The surface this binder covers on bacterial dTDP-glucose 4,6-dehydratase is made mostly of loops, with a few helical turns and a short strand between them. Lysines and arginines are scattered across it, mixed with acidic residues and exposed hydrophobic side chains. The binder is a helical minibinder of 87 residues.

Target sequence: MKYTEIEKREISKYIAIYHEFDSYLKDKTILITGAKGLVGTGLIKWLLLQNELNGSNIHIIGSTRTPNEIPEYIERTDNIKYCKYGCEQEINVDIDYIVHAASPTGNKYHMAHPVETFRTNVDGMEKLLELSERNKNCSMIYLSSEEVYGLPTDASPAMAEDMVGAIDSLNLRSCYPLGKKASEFLCYAAAMEYGTDVKIIRPTVIQGLFQRYEEPRVVNELLRCIIEDKDLVMKSDGLTKKCMIYSLDAIAAILTVLFKGEKGNAYNATNVETFITVKDLANYLFKTFNQNLKIVFAKEKHVQSDGFLPYRALLQDNSKLEKLGWKPRASLTHIYEVDIERFSVYSHRISE

Starting binder sequence: MKITEEEFLDILDDLVDAAEDYVPPEKAKVLQNGNFNGAELYSFLLSDEENKETLKKLVKLYEEGKMAEAIDVLYDAVVKYKKEKNS

All structures and binding outcomes described here come from computation, not from experiment. Each round makes several substitutions in the running best, initially the starting design, and is compared with it. Residues numbered above 100 belong to the target, and those with lower numbers belong to the binder.

Round 1 makes P24K+G65D+E69D, and the modelled interface improves. Gly65, in a binder loop, only grazed the target's Glu221. Asp65 forms salt bridges with Arg224 and Lys230, at the price of lying near the like charge of Glu221. In helix 5, Asp69 bridges to Lys235, which the longer Glu69 hardly reached. Lys24 rests against Ser236 as the proline did. The new charge pairs plausibly explain the gain, although no single substitution can be credited. All three are carried forward in the new running best.

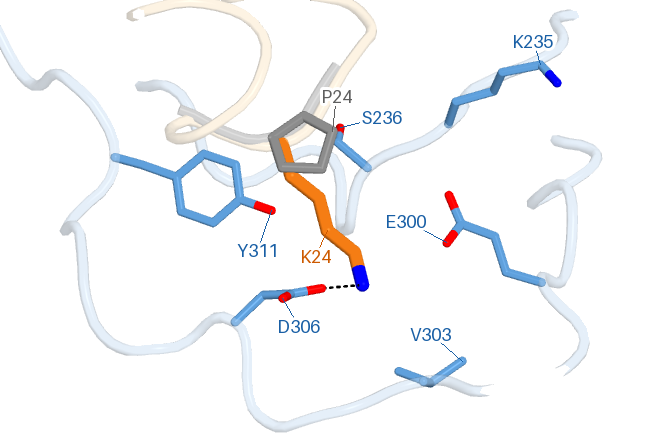
P24K near the target's Lys235, Ser236 and Glu300, with the old side chain in gray, the new one in orange and target residues in blue. Only one of the repeated predictions is pictured each time, with dashes for its possible hydrogen bonds; the text goes by what most predictions agree on, which may be fewer bonds.

With E20D+P25S+E26Y in round 2, predicted affinity falls sharply. Asp20, in helix 1, keeps a backbone hydrogen bond to Thr240 but loses the salt bridge that the longer glutamate made with Arg312. In helix 2, Pro25 lay against Leu309, Pro310 and Tyr311, whereas Ser25 hydrogen-bonds to Asp306. Tyr26 moves to Gln304, giving up the hydrogen bond from Glu26 to the Leu309 backbone. The new contacts seem a poor exchange for the hold on this target loop.

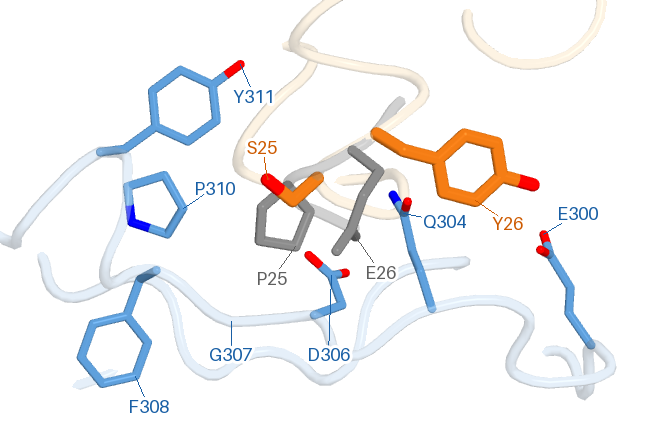
E26Y and P25S, shown with the target's Gln304, Asp306, Pro310 and Tyr311.

Round 3, E20M+E26D+L31Q, scores far below the running best. Met20 touches Leu309 and Arg312 but has no charge to pair with the arginine, and the shortened Asp26 finds no stable partner. Gln31 adds a backbone hydrogen bond to Asn171. The binder also shifts on the target, and its Tyr22 loses backbone hydrogen bonds with Lys235 and Ser236. Substitutions can therefore cost contacts at positions they leave unchanged.

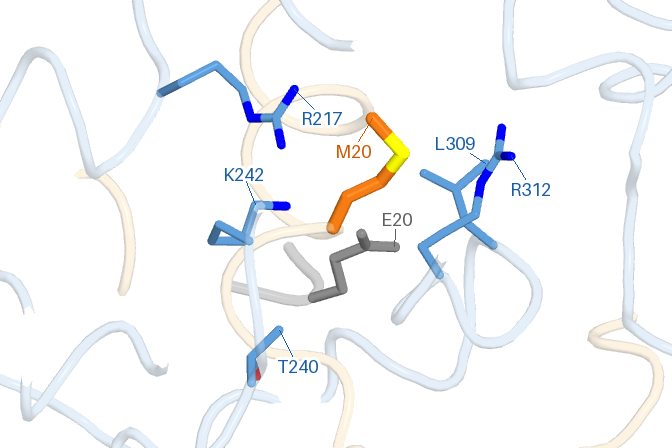
E20M among the target's Thr240, Lys242, Leu309 and Arg312.

The predicted effect of Y22V+E26Q+Q32M in round 4 is strongly negative. The variant has no reliable placement on the target, so only the old contacts can be read. Tyr22, at the end of helix 1, lay against Val218 and hydrogen-bonded to Glu221, and valine has neither its reach nor its hydroxyl. Glu26 bonded to the Leu309 backbone, while Gln32 used its own backbone to bond to Asn171. Disturbing Tyr22 and Glu26 together may be the problem.

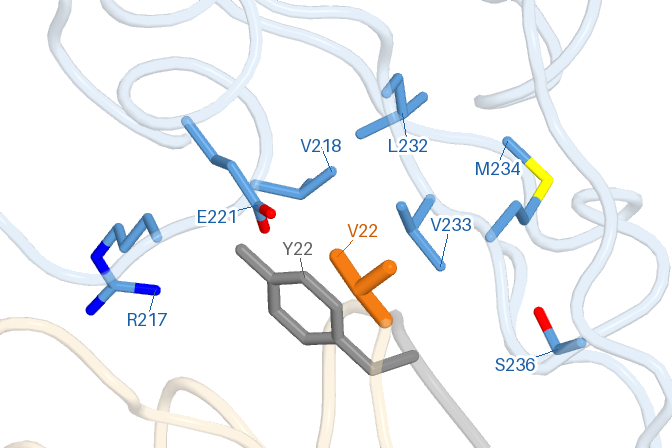
Y22V beside the target's Val218, Glu221, Met234 and Ser236.

In round 5, D10Y+V16A+V23N makes the modelled interface deteriorate severely. Again the binder cannot be positioned with confidence. Val16 in helix 1 leaned on Arg173, and alanine would offer less surface there. Asp10 only brushed Asn107 and Lys108, as Val23 did Lys235 and Ser236. These modest contacts do not account for so large a drop.

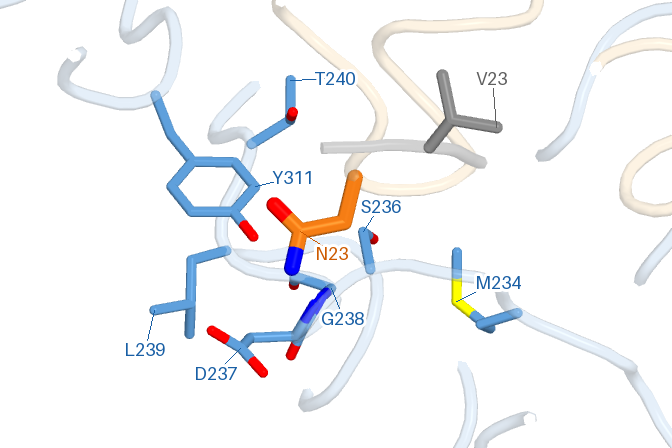
V23N overlaid on the earlier design's pose, near the target's Met234, Ser236, Thr240 and Tyr311.

Round 6 tries D21F+K24M+Q32N, and predicted affinity falls. Phe21, in helix 1, spreads over Val218, Thr240, Lys242 and Val278, but the salt bridge from Asp21 to Lys242 is gone. Met24 extends to Asp237 and His302 and pairs its backbone with that of Lys235, while Asn32 adds a hydrogen bond to Arg173. Meanwhile the binder's Glu26 lets go of Leu309. The broader contact apparently does not repay the lost charge pair and the loosened loop.

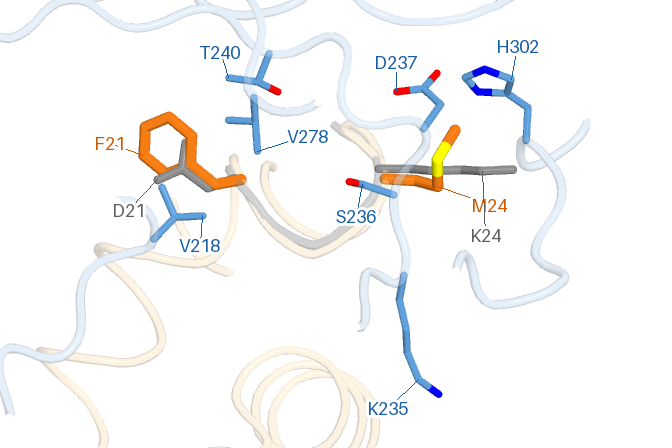
D21F and K24M, with the target's Val218, Lys235, Ser236, Thr240 and Val278.

D13Y+Y22F+K24R, in round 7, scores well below the running best, by a wide margin. No dependable binding arrangement emerges. Previously Asp13 sat against His110 and Lys24 against Ser236, and both give way to larger side chains. Phenylalanine at position 22 preserves the ring but removes the hydroxyl that can bond to Glu221. That small deletion is a reasonable suspect, though its companions could also be responsible.

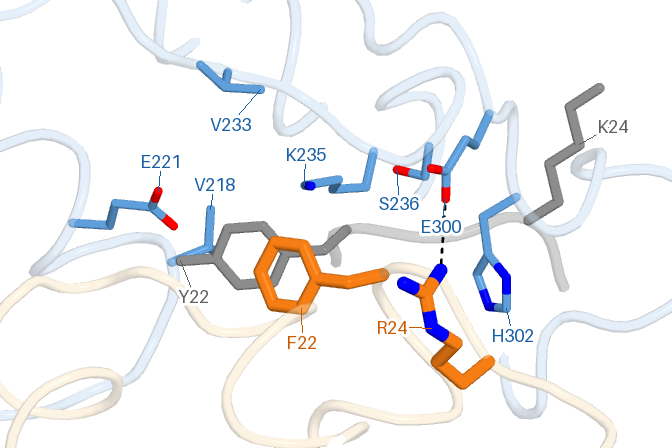
Y22F and K24R near the target's Val218, Glu221, Lys235 and Ser236.

For Y22F+E26F+N35F in round 8, the predicted effect is strongly negative. The binder's position is once more unresolved. Asn35, in a loop, had no lasting target contact to lose, but the other two phenylalanines remove the polar groups suited to Glu221 and the Leu309 backbone. Y22F has now featured in two steep drops with different companions, which strengthens the suspicion without proving it.

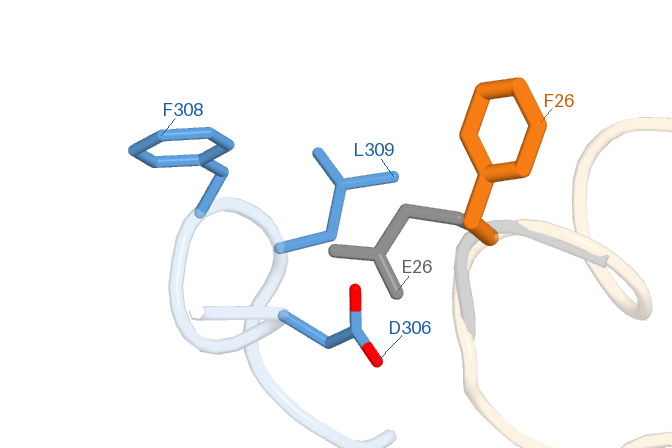
E26F overlaid on the earlier design's pose, beside the target's Asp306, Phe308 and Leu309.

Round 9 brings D14A+K24Y+N33M, and predicted affinity rises. Where Lys24 touched only Ser236, Tyr24 lies along Lys235, Ser236, Asp237 and Glu300 and hydrogen-bonds to Asp237. A tyrosine suits such a site, offering a flat ring for packing and a hydroxyl for polar partners. Ala14 keeps the contact with Pro216 without setting a charge against that nonpolar ring, and Met33 retains the backbone bond to Asn171. Elsewhere the binder's Gly34 pairs with the Leu172 backbone and its Tyr62 meets Pro216. Tyr24 is the most visible change, but the gain belongs to the set, which is carried forward as the running best.

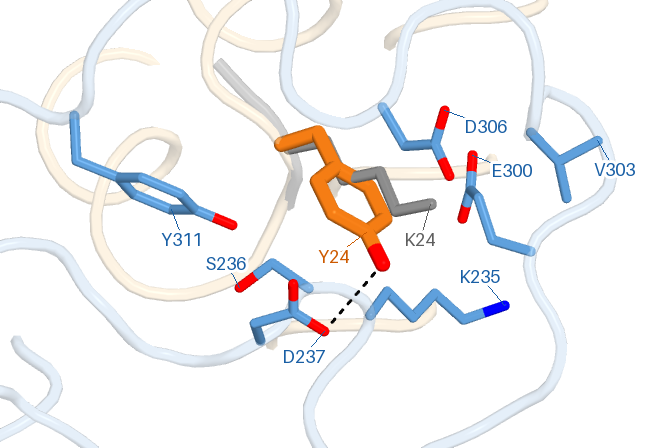
K24Y alongside the target's Lys235, Ser236, Asp237 and Glu300.

Under L12D+D65E+D72W in round 10, the modelled interface deteriorates. Leu12 in helix 1 made a hydrophobic contact with Met111. Asp12 instead pairs with Arg173, and the binder's Asp17 loses its own bridge to that arginine, so one charge pair merely replaces another. Glu65 keeps Arg224, loses Lys230 and comes near the like-charged Glu228. Trp72 reaches His302 and Val303 but abandons the salt bridge Asp72 made with Lys235. Each of these trades could contribute to the decline.

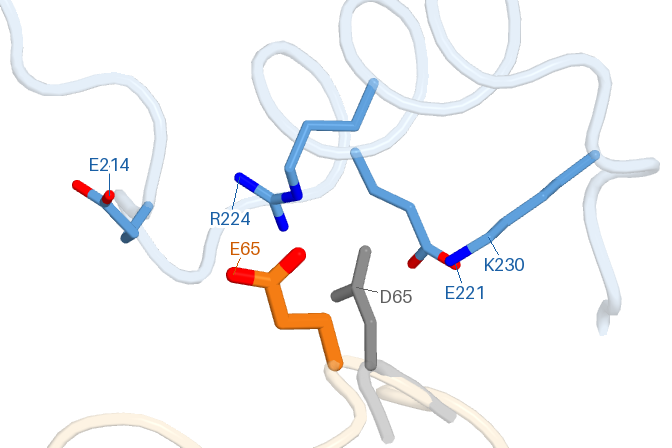
D65E among the target's Glu214, Glu221, Arg224 and Lys230.

Round 11, Y24D+K27Y+Q32Y, scores below the running best. Asp24 bridges to Lys299 and hydrogen-bonds to Tyr311, but of the tyrosine's partners it keeps only Ser236. In helix 2, Tyr27 touches His302 in place of the salt bridge from Lys27 to Glu300. Tyr32 lies against Leu151 and Arg173, while backbone bonds from position 32 to Asn171 and from Gly34 to Leu172 disappear. The original contacts seem to fit these loops better than their replacements.

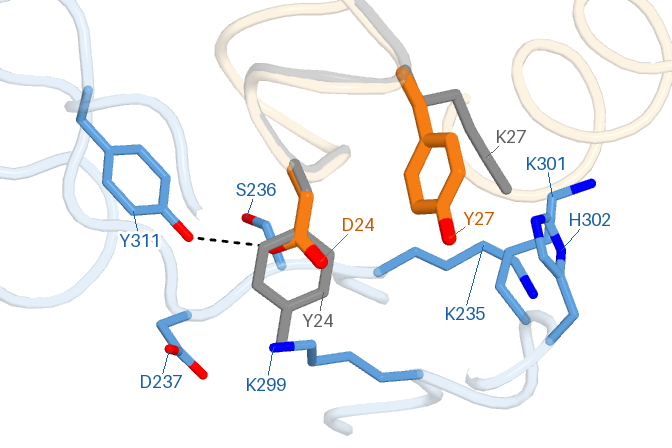
Y24D and K27Y, with the target's Ser236, Asp237, Lys299, His302 and Tyr311.

Predicted affinity drops steeply with A14L+V16D+N37V in round 12. Leu14 still meets Pro216, and Val37 loses only faint contact with Met111 and Ala112. Asp16 gains a salt bridge to Arg173 but also puts a charge against the hydrophobic Met111. Farther off, the binder's Tyr24 loses Lys235 and its bond to Asp237. The misplaced charge and this loosening may matter, though the contacts explain the size of the drop only partly.

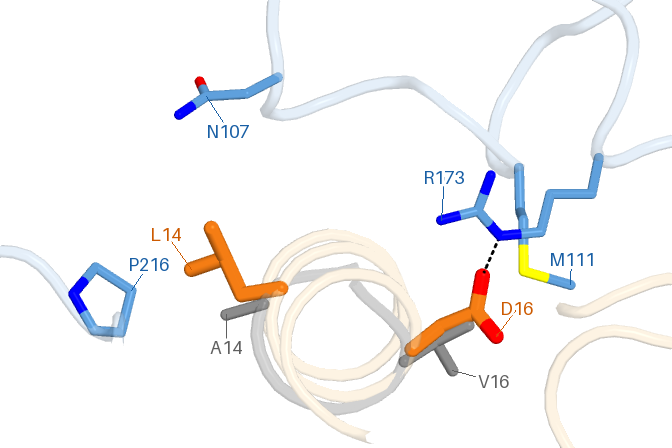
A14L and V16D near the target's Asn107, Met111, Arg173 and Pro216.

Round 13 introduces Y24W+E26D+A68K, with a large negative predicted effect. No trustworthy complex is obtained. Tryptophan is bulkier than Tyr24 and lacks its hydroxyl, and aspartate may be too short to reach the Leu309 backbone as Glu26 did. Ala68 in helix 5 fitted against Val233 and Lys235, where a lysine could bring both crowding and charge repulsion.

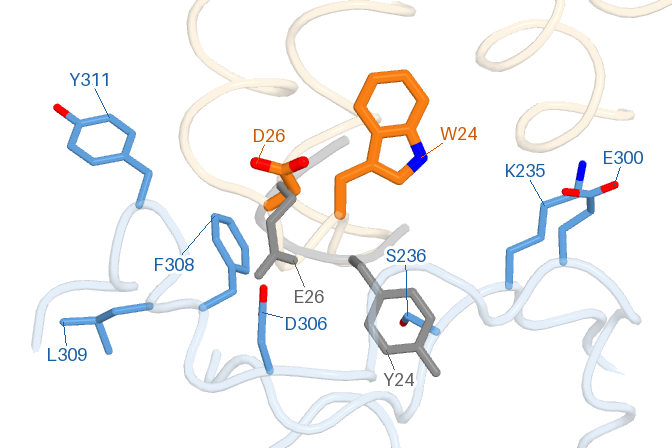
Y24W and E26D, shown with the target's Lys235, Ser236, Glu300, Phe308 and Leu309.

With L9D+M33L+D65G in round 14, the design scores below the running best. Asp9 stays against Ala112, as the leucine did, and adds hydrogen bonds to its backbone and to Asn107. Nearby, the binder's Asp17 switches from Arg173 to Lys108. Leu33 loses the backbone bond to Asn171, and returning to Gly65 removes the bridges to Arg224 and Lys230. Tyr24 also loses its bond to Asp237. The result is consistent with Asp65 having helped in round 1, but does not isolate it.

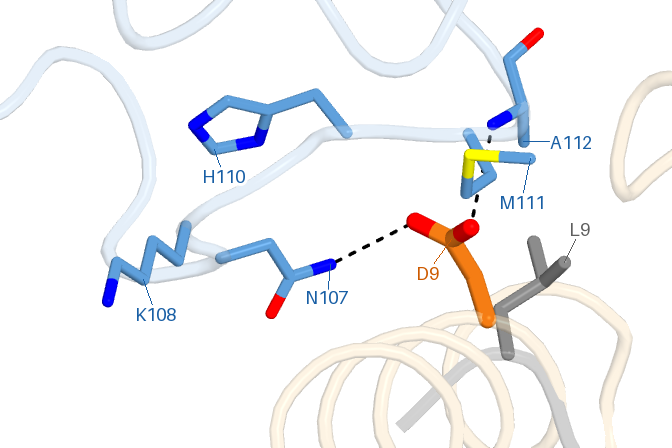
L9D beside the target's Asn107, Lys108, Met111 and Ala112.

In round 15, L9F+L12W+P25L causes the modelled interface to deteriorate greatly. Phe9 adds Tyr109 to its contact with Ala112, but Trp12 makes no persistent contact where leucine met Met111. Leu25 only skims Pro310, whereas proline fitted against Leu309, Pro310 and Tyr311. The neighbouring Glu26 and Tyr24 lose their hydrogen bonds too. Shape appears to count for more here than hydrophobic bulk.

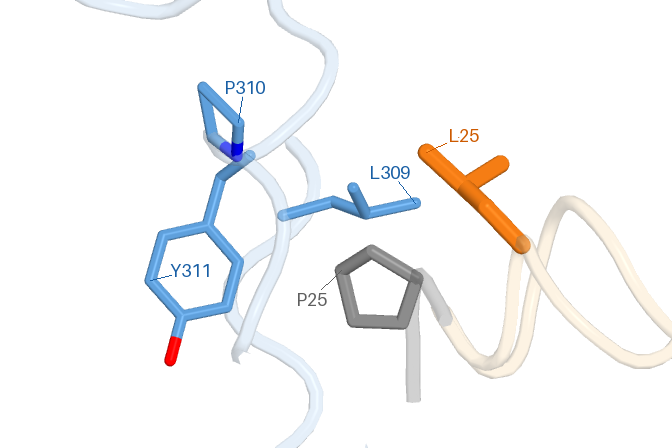
P25L next to the target's Leu309, Pro310 and Tyr311.

The best design overall is the one from round 9, which differs from the start by D14A+P24Y+N33M+G65D+E69D. It scores far above the starting design, and its interface is predicted with confidence.

Final binder sequence: MKITEEEFLDILDALVDAAEDYVYPEKAKVLQMGNFNGAELYSFLLSDEENKETLKKLVKLYEEDKMADAIDVLYDAVVKYKKEKNS

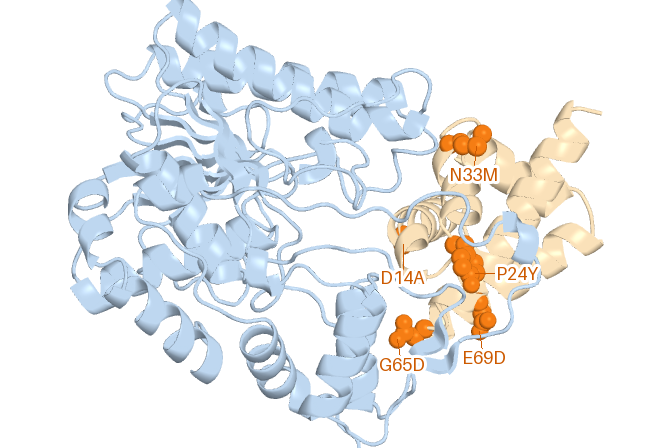
The whole final complex, with the target in pale blue, the binder in pale orange and the side chains that differ from the start as orange spheres.

Because substitutions always came in groups, the lessons rest on recurring patterns. The predictions favor an interface centred on binder positions 20 to 26. They favor a glutamate at 20 long enough to reach Arg312, an aspartate at 21 for Lys242, and tyrosines at 22 and 24 that combine packing with hydrogen bonds to Glu221 and Asp237. Proline at 25 and glutamate at 26 hold the loop around Leu309. Every variant that altered position 20, 22, 25 or 26 scores far lower.

Around that centre, the predictions favor acids facing the target's basic residues: Asp17 for Arg173, Asp65 for Arg224 and Lys230, and Asp69 and Asp72 for Lys235. They also favor small or medium nonpolar side chains at 9, 12, 14, 16 and 68, and intact backbone bonds from positions 32 to 34 to Asn171 and Leu172. What they disfavor is shortening the key glutamates, dropping the tyrosine hydroxyls, putting charge or large rings against Met111, and trading an established salt bridge for extra bulk.